Designing a minibinder against a DUF4230 domain protein

The target is a DUF4230 domain-containing protein from unclassified Alphaproteobacteria. Its site combines exposed strands with neighboring helices.

Target sequence: MGVTLATGDRLNKLLRPGPDAATVADASLKALRKQARLTVLSARFTAVITSTQTRIGLFTGSKTLIVPGNVRYELDWNKVAADDVVWNPATRTLNVAVPAPELAGPEVDLAAARELRAGSLLFALTDAESQLDDANRREVNDALLNQARAPALTEMARQAEIEAIQRTFLLPLTAAGFADARVVVQIKA

Starting binder, 65 residues: EPFDEEDVDRQVEEAMEAIEEAGENTFTIYIIPGPPDLDDEEIEEFDDYVVERIEEYLEELEEER

In silico complex, binder last:
């Protein structure tokens, strides 16, 4: 029995399938929490800025500054607790509850910024930076974030989050032998 | 077809009309959305397209004067 007991432990490890699905999902969540945040969707926007005053360096009537930027929609893995990731062996389903994606950015692309005068060619990045003071930059940032809150974009970000989470958990489950597992994602209100 | 040109055309026209309606002594910001998840090459195409449409709009306004 002593040899059988030690051999039994080794035989159990050799005869058992790999780690169970709950263990795989928990290990996956712990690894994801180390990454902290995941970008699930990124959107390109263009700010069109016109002034009839010299407040931002525009002169002689009107002047148009075209400033592109990006906004990101991110999942914060630190807001996903272990009890938000629950395996149901009867249905072979992993239930994952997550918060809605959060807006991050904007990241203004001053290298791509353009200035138009009477339809002529634009100036380089340095001129665009000199034409926006801190208050105007905050207004541009706020306008970009407000557009990113549009319902259509928010729904796309929620769907992208669901799909990203499904892929994130299906890969290790499949590798561990649970190819028929289902991942159901719910976004918390 | 990384973005819908008709949608961008409409958005540019709406932006430029809103800027015109704002009138004198204004600082106007309008945001033109692109589709999400463009790659770097598609971003250049979108940025260039938006600039070209704004230039075309402004040239038409100067011709009316």
């Amino acid at each position: 029995m002593g040899v059988t007991l030690a051999t039994g432990d080794r035989l159990n490890k050799l005869l058992r399938p790999g780690p169970d699905a709950a263990t795989v999902a928990d290990a996956s969540l712990k690894a994801l929490r180390k990454q902290a945040r995941l970008t699930v969707l990124s959107a390109r926007f263009t700010a069109v800025i016109t002034s009839t005053q010299t407040r931002i360096g525009l002169f002689t009537g009107s002047k148009t500054l075209i400033v592109p930027g990006n906004v990101r929609y991110e999942l914060d893995w630190n807001k996903v607790a272990a009890d938000d990731v629950v395996w149901n062996p009867a249905t072979r389903t992993l239930n994952v509850a997550v918060p809605a994606p959060e807006l991050a950015g904007p990241e203004v692309d001053l290298a791509a910024a353009r200035e138009l005068r009477a339809g002529s060619l634009l100036f380089a990045l340095t001129d665009a930076e000199s034409q926006l003071d801190d208050a105007n930059r905050r207004e541009v940032n706020d306008a970009l974030l407000n557009q990113a809150r549009a319902p259509a974009l928010t729904e796309m970000a929620r769907q992208a989050e669901i799909e990203a989470i499904q892929r994130t958990f299906l890969l290790p489950l499949t590798a561990a032998g649970f190819a028929d597992a289902r991942v159901v994602v719910q976004i918390k209100a | 077809e990384p973005f819908d040109e008709e949608d961008v055309d409409r958005q540019v026209e709406e932006a430029m009309e809103a800027i015109e309606e704002a009138g004198e002594n204004t600082f106007t910001i309008y945001i033109i959305p692109g589709p999400p998840d463009l790659d770097d090459e598609e971003i250049e195409e979108f940025d260039d397209y938006v600039v070209e449409r704004i230039e075309e709009y402004l040239e038409e306004l100067e011709e009316e004067r």

The binder's single strand pairs with the target's backbone between Arg44 and Thr52, and several of its side chains face helical target residues from Asn136 to Gln147. Two binder helices rest on the target's strands.

All structures and outcomes here are computed predictions, with no experiment to confirm them. Each trial mutates the template, the best design so far. Mutated residues always belong to the binder, and the partners they touch to the target.

What does Glu24→Thr + Phe27→Tyr + Val50→Arg + Glu62→Phe do? Loop residue Glu24 grazes Thr52, and Phe27 in the strand lies against Ile49, Asn136 and Glu139. In the second helix, Val50 touches Thr46 and Glu62 brushes Ala118. The design comes out behind in the prediction. Thr24 and Phe62 settle onto their partners and Arg50 keeps Thr46, but Tyr27 loses Glu139. That loss may contribute, though no mutation is isolated.

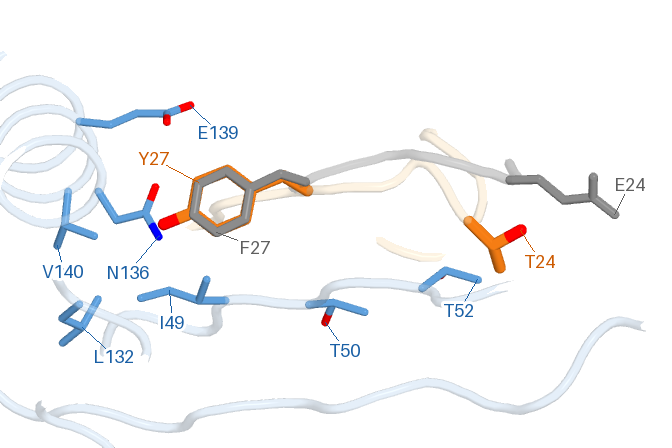
Phe27→Tyr and Glu24→Thr near target Ile49, Thr52, Asn136 and Glu139, with old side chains gray, new ones orange and target residues blue. These views use one predicted model apiece and draw its polar contacts as dashes; the discussion ignores those that don't recur across predictions.

How does the binder take Ile31→Pro + Asp47→Ala? Ile31 nestles among Phe45, Ala47, Ala143, Leu144 and Gln147. Asp47, in the second helix, forms a salt bridge with Arg44 and touches Pro68, close to the like-charged Asp109. Binding is predicted to weaken, and no reliable pose emerges. Proline suits strands poorly and alanine cannot form a salt bridge, so either could be responsible.

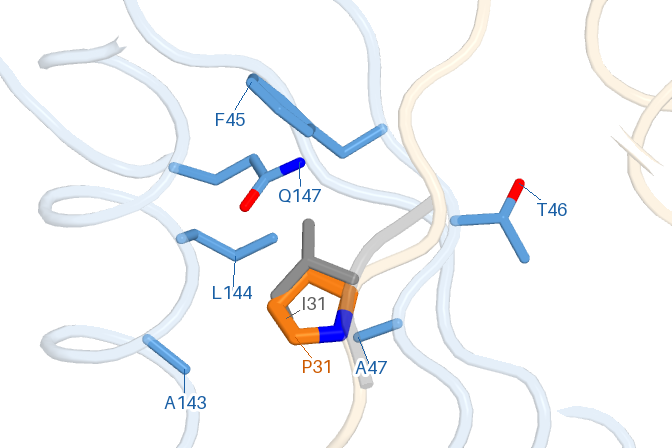
Ile31→Pro beside target Phe45, Ala47, Ala143, Leu144 and Gln147.

What about Ile29→Leu + Ile54→Val? Strand residue Ile29 touches Glu139 and Val140, while Ile54 in the second helix rests on Ile66. The modelled interaction is essentially unchanged, and the template stays. Leu29 also reaches Ala47, Ile49 and Ala143, and Val54 adds Leu116. A longer list of neighbors need not mean a better fit.

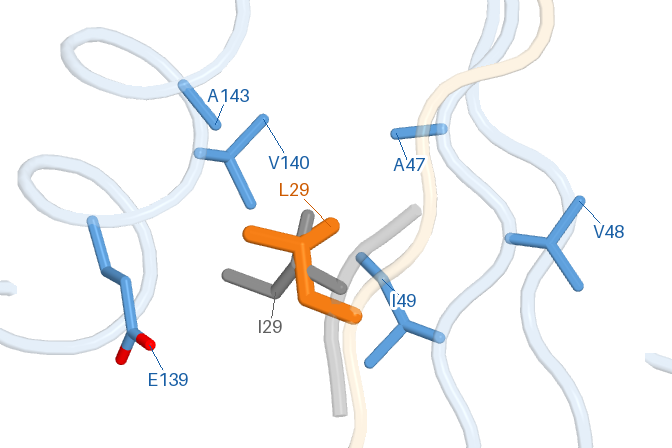
Ile29→Leu among target Ala47, Ile49, Glu139, Val140 and Ala143.

What follows from Ile32→Phe + Asp47→Lys + Val51→Leu + Glu62→Arg? Ile32 pairs its backbone with Thr46 and leans on Val48, and Asp47 bridges to Arg44. Val51, in the same helix, touches Ile66 and Arg114, while Glu62 skims Ala118. The design is far less likely to bind, by the model, which cannot place it with confidence. Lysine would put a positive charge beside the target's Arg44, one plausible cause among several.

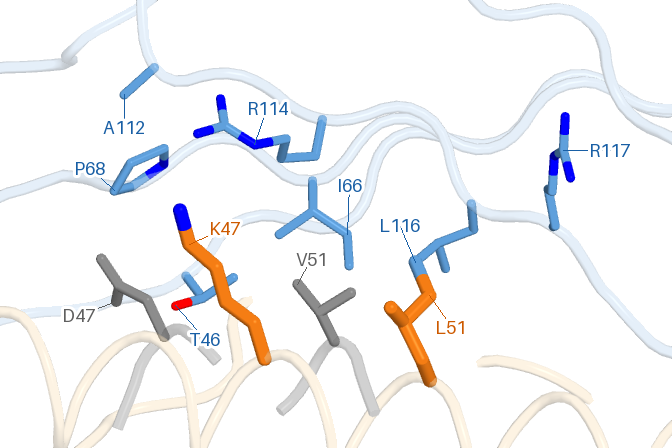
Asp47→Lys and Val51→Leu near target Ile66, Pro68 and Arg114.

What happens with Asn25→Gly alone? At the start of the binder's strand, Asn25 makes a hydrogen bond to Thr52 through its backbone. The prediction is about level with the template, which is retained. Gly25 has no lasting contact with the target, so this bond seems dispensable here.

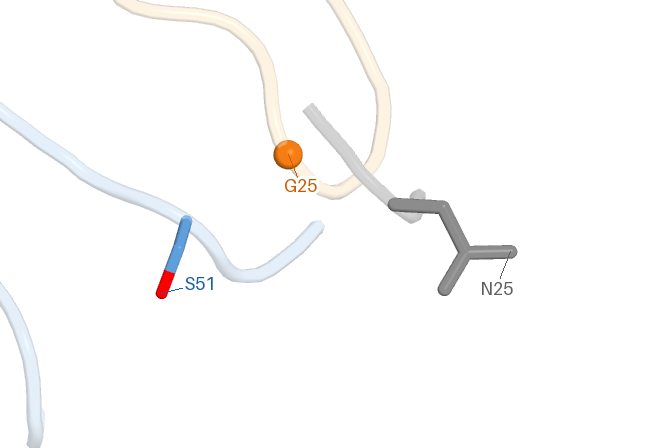
Asn25→Gly near target Ser51, with the old binder laid onto the new pose.

Where does Phe27→Trp + Pro33→Asp lead? Phe27 lies against Ile49, Asn136 and Glu139, and Pro33, at the strand's far end, against Phe45. Predicted binding stays much the same, and neither mutation is kept. Trp27 spreads onto Thr50, Ser51 and Leu65 but leaves Glu139, while Asp33 gains a hydrogen bond to Gln147. Elsewhere, binder Ile19 loses Val48 and binder Asn25 its bond to Thr52, so gains and losses may cancel.

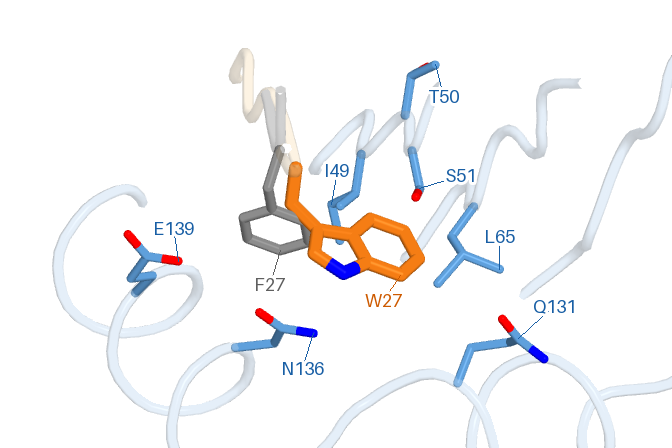
Phe27→Trp near target Ile49, Thr50, Ser51, Leu65 and Asn136.

What is the effect of Phe27→His + Ile29→Phe + Ile32→Trp + Asp47→Ile? Phe27 and Ile29 both touch Glu139, Ile32 sits on Val48, and Asp47 pairs with Arg44. The modelled interface deteriorates, leaving the pose uncertain. Bulky rings may crowd the strand. This is also the third replacement of Asp47 to accompany an unreliable pose, which suggests its salt bridge matters, although it has never changed alone.

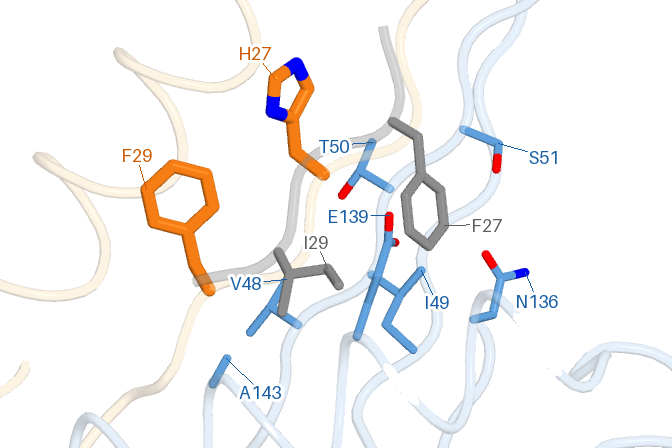
Ile29→Phe and Phe27→His near target Ile49, Asn136, Glu139 and Ala143.

And Phe27→Arg by itself? The phenyl ring touches nonpolar Ile49 along with polar Asn136 and acidic Glu139. The mutation is predicted to strengthen binding, and it enters the template. Arg27 still lies on Ile49, but adds a hydrogen bond to Asn136 and a salt bridge with Glu139. Arginine probably suits this mixed patch because it has a greasy stem and a charged tip, a combination that none of the aromatic residues offered.

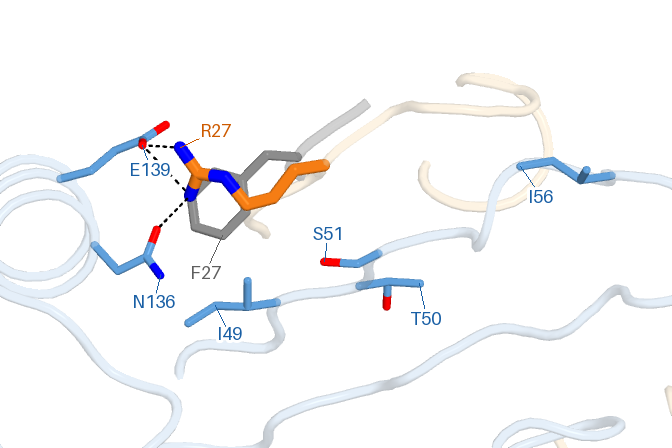
Phe27→Arg with target Ile49, Asn136 and Glu139.

How does Ile29→Ala + Tyr30→His + Pro36→Ala + Asp37→Asn fare? Ile29 now touches Ile49, Glu139 and Val140, and Tyr30 pairs its backbone with Val48. In the following loop, Pro36 contacts Leu41, Ala43 and Met156, while Asp37 touches Leu41 and bonds to Ser42. The model sees little difference, so the template stands. His30 and Asn37 make only glancing contacts, and Ala36 keeps just Leu41. New bonds from the backbones of binder Ala29 and Ile31 to Gln147 may compensate.

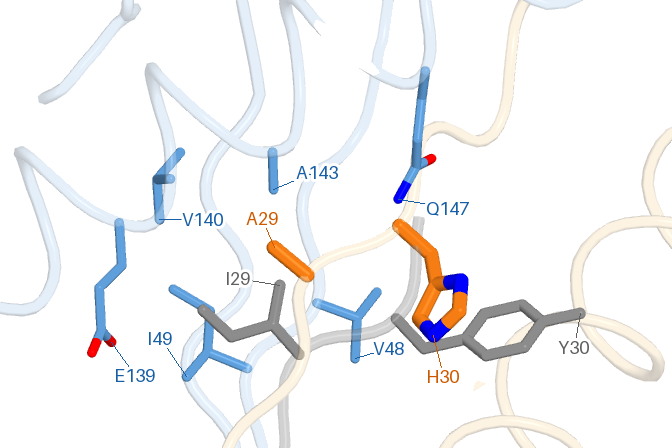
Ile29→Ala and Tyr30→His near target Val48, Ile49, Glu139 and Gln147.

What comes of Ile31→Val + Pro33→Gln? Ile31 occupies the pocket between Phe45 and the helix bearing Ala143, Leu144 and Gln147, and Pro33 touches Phe45. The modelled interaction gets stronger, and both mutations are carried forward. Val31 gives up Ala47 but keeps the rest of the pocket. Gln33 holds Phe45, reaches Leu153 and forms a hydrogen bond with Gln147. Asp33 made that bond too without a net gain, so the longer, neutral side chain may matter, or the valine may.

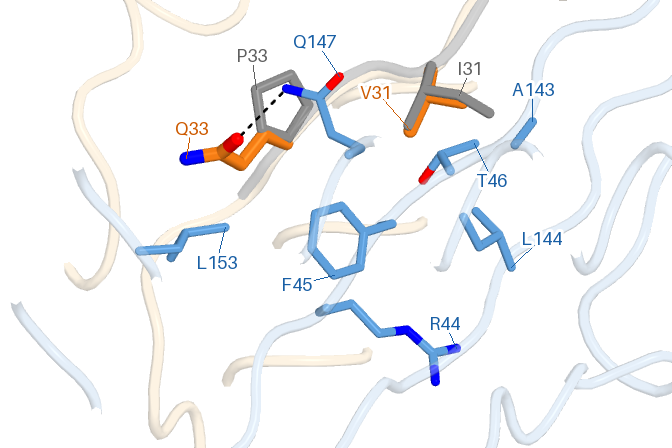
Ile31→Val and Pro33→Gln with target Phe45, Ala143, Leu144, Gln147 and Leu153.

What does the model make of Asn25→Gly + Val31→Arg + Asp37→Asn + Leu38→Gln? Asn25 pairs its backbone with Thr52, Val31 fills its pocket, Asp37 holds Leu41 and Ser42, and loop residue Leu38 grazes Arg44. The design falls behind in the prediction. Its strand slips along the target: Gly25 pairs with Thr50, Arg27 with Val48 and Arg31 with Arg44, while Asn37 and Gln38 lack steady contacts. Since Gly25 and Asn37 each appeared in a neutral trial, the likeliest cause is a long, charged residue displaced from a largely nonpolar pocket.

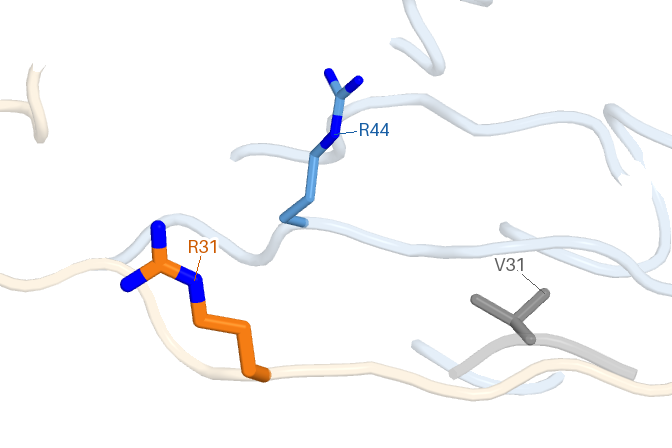
Val31→Arg near target Arg44, with the old binder laid onto the new pose.

What changes with Asn25→Phe + Pro35→Ser? Asn25 pairs with Thr52, and loop residue Pro35 only brushes Arg44. Predicted binding weakens sharply. Phe25 trades its backbone pairing for contact with Gln53, Ser35 still brushes Arg44, and binder Glu62 loses Gly119. Glycine was tolerated at position 25, so the ring's bulk may be the trouble, or the loop may miss proline's rigidity.

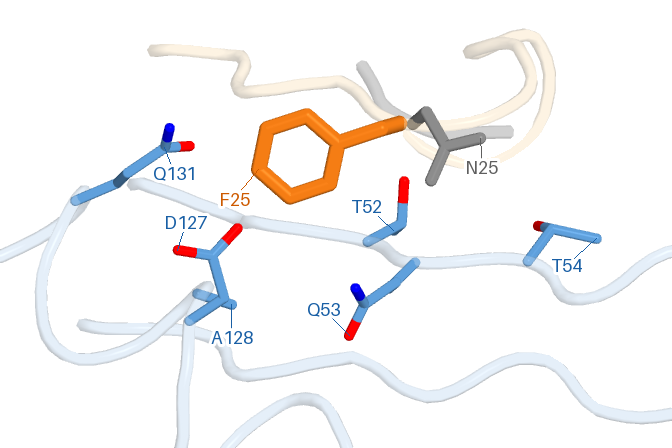
Asn25→Phe near target Thr52, Gln53 and Thr54.

How about Met16→Phe + Ile29→Arg + Asp37→Asn? Met16, in the first helix, has no steady partner. Ile29 touches Ile49 and Glu139, and Asp37 holds Leu41 and Ser42. This design is more likely to bind, by the model, and becomes the template. Phe16 reaches Val48, Arg29 forms a salt bridge with Glu139, and Asn37 keeps the bonds to Ser42. The binder's second helix also picks up Phe123 and Leu125. Charge pairing and added nonpolar contact probably help, but the credit cannot be divided.

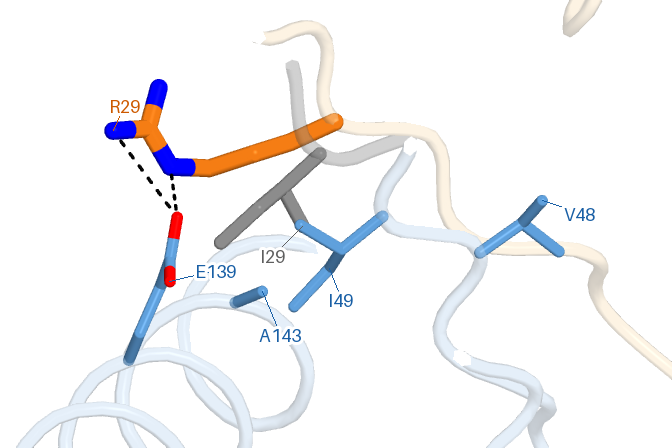
Ile29→Arg near target Ile49 and Glu139.

What results from Ile32→Thr + Pro36→Tyr + Ile54→Phe? Ile32 pairs with Thr46 and touches Val48, Pro36 lies on Leu41 and Met156, and Ile54 on Val48 and Ile66. The modelled interface deteriorates markedly. Tyr36 adds Ala43 and Leu153, and Phe54 adds Leu116. However, Thr32 and binder Phe16 both lose Val48, while binder Val31 loses Leu144 and Gln33 loses Phe45. The new rings may reach further at the expense of the central packing.

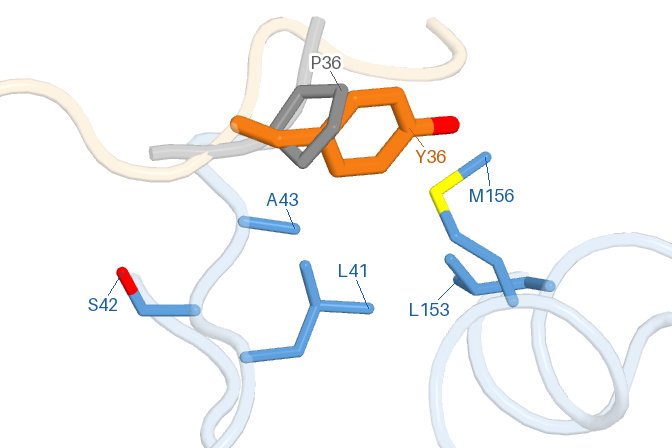
Pro36→Tyr among target Leu41, Ala43, Leu153 and Met156.

Where does Phe16→Trp + Gly23→Met + Tyr30→Lys leave things? Phe16 rests on Val48, loop residue Gly23 skims Thr52, and Tyr30 pairs its backbone with Val48. The design comes out far behind in the prediction. Trp16 has no steady contact and binder Val51 loses Leu125, while Met23 and Lys30 interact much as their predecessors did. These losses hardly explain so large a drop, and a disturbance within the binder's own fold is possible.

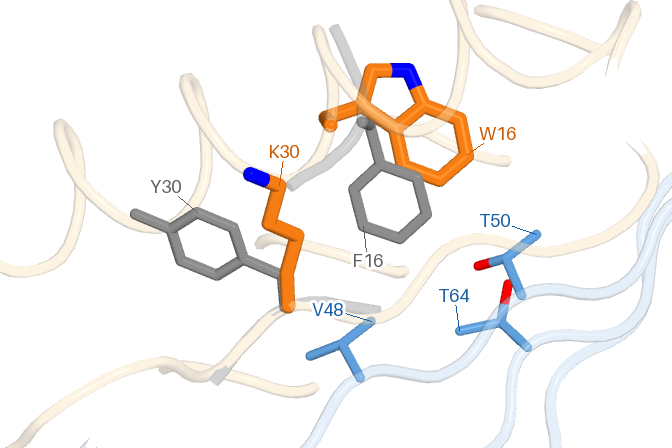
Tyr30→Lys and Phe16→Trp near target Val48, Thr50 and Thr64.

What does Ile19→Val + Glu24→Pro + Thr28→Gln + Tyr30→His bring? Ile19, in the first helix, touches Thr50, and Glu24 touches Thr54. Thr28 and Tyr30 pair their backbones with Thr50 and Val48. The modelled interaction gets stronger, and all four mutations are kept. Each new residue makes the same contacts as the old, so contacts do not explain the gain. Proline might stiffen the loop leading into the strand.

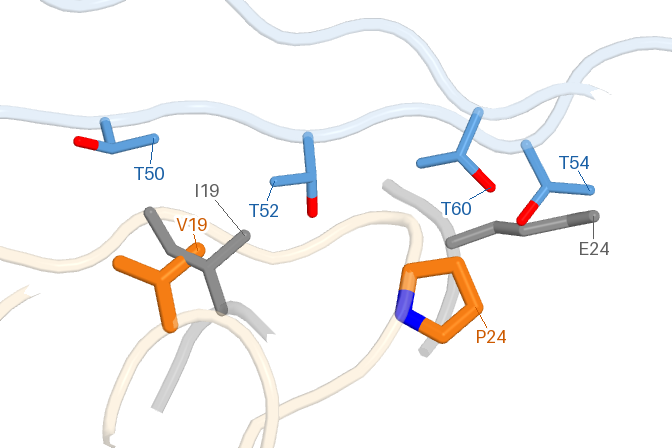
Glu24→Pro and Ile19→Val near target Thr50, Thr52 and Thr54.

That design is the best overall, far ahead of the start in the prediction and with a confidently modelled interface. It carries Met16→Phe + Ile19→Val + Glu24→Pro + Phe27→Arg + Thr28→Gln + Ile29→Arg + Tyr30→His + Ile31→Val + Pro33→Gln + Asp37→Asn.

Final binder: EPFDEEDVDRQVEEAFEAVEEAGPNTRQRHVIQGPPNLDDEEIEEFDDYVVERIEEYLEELEEER

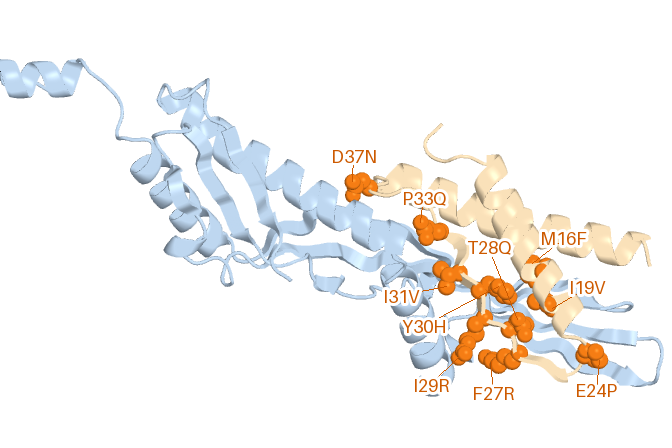
The final complex, with the target pale blue, the binder pale orange and the side chains that differ from the start as orange spheres.

What, then, does this target want? The predictions favor a binder whose backbone, from position 25 to 37, pairs with the target from Thr52 to Ser42. Arginine at binder position 27, facing Asn136 and Glu139, is the only gain traced to a single mutation. Position 29 is more tolerant and also takes arginine, which ends up lying against Ile49 and Glu139. Position 31 suits a compact, branched, nonpolar side chain, and glutamine at 33 can touch Phe45 while bonding to Gln147. Binder Phe16, Ile32 and Ile54 cover the target's Val48, and binder Asp47 pairs with its Arg44.

On evidence from combined mutations, the predictions disfavor proline or arginine at 31, phenylalanine at 25, tryptophan at 16, lysine at 30, and replacing Ile32 or Asp47. They also give no reason to add bulk merely to touch more of the target.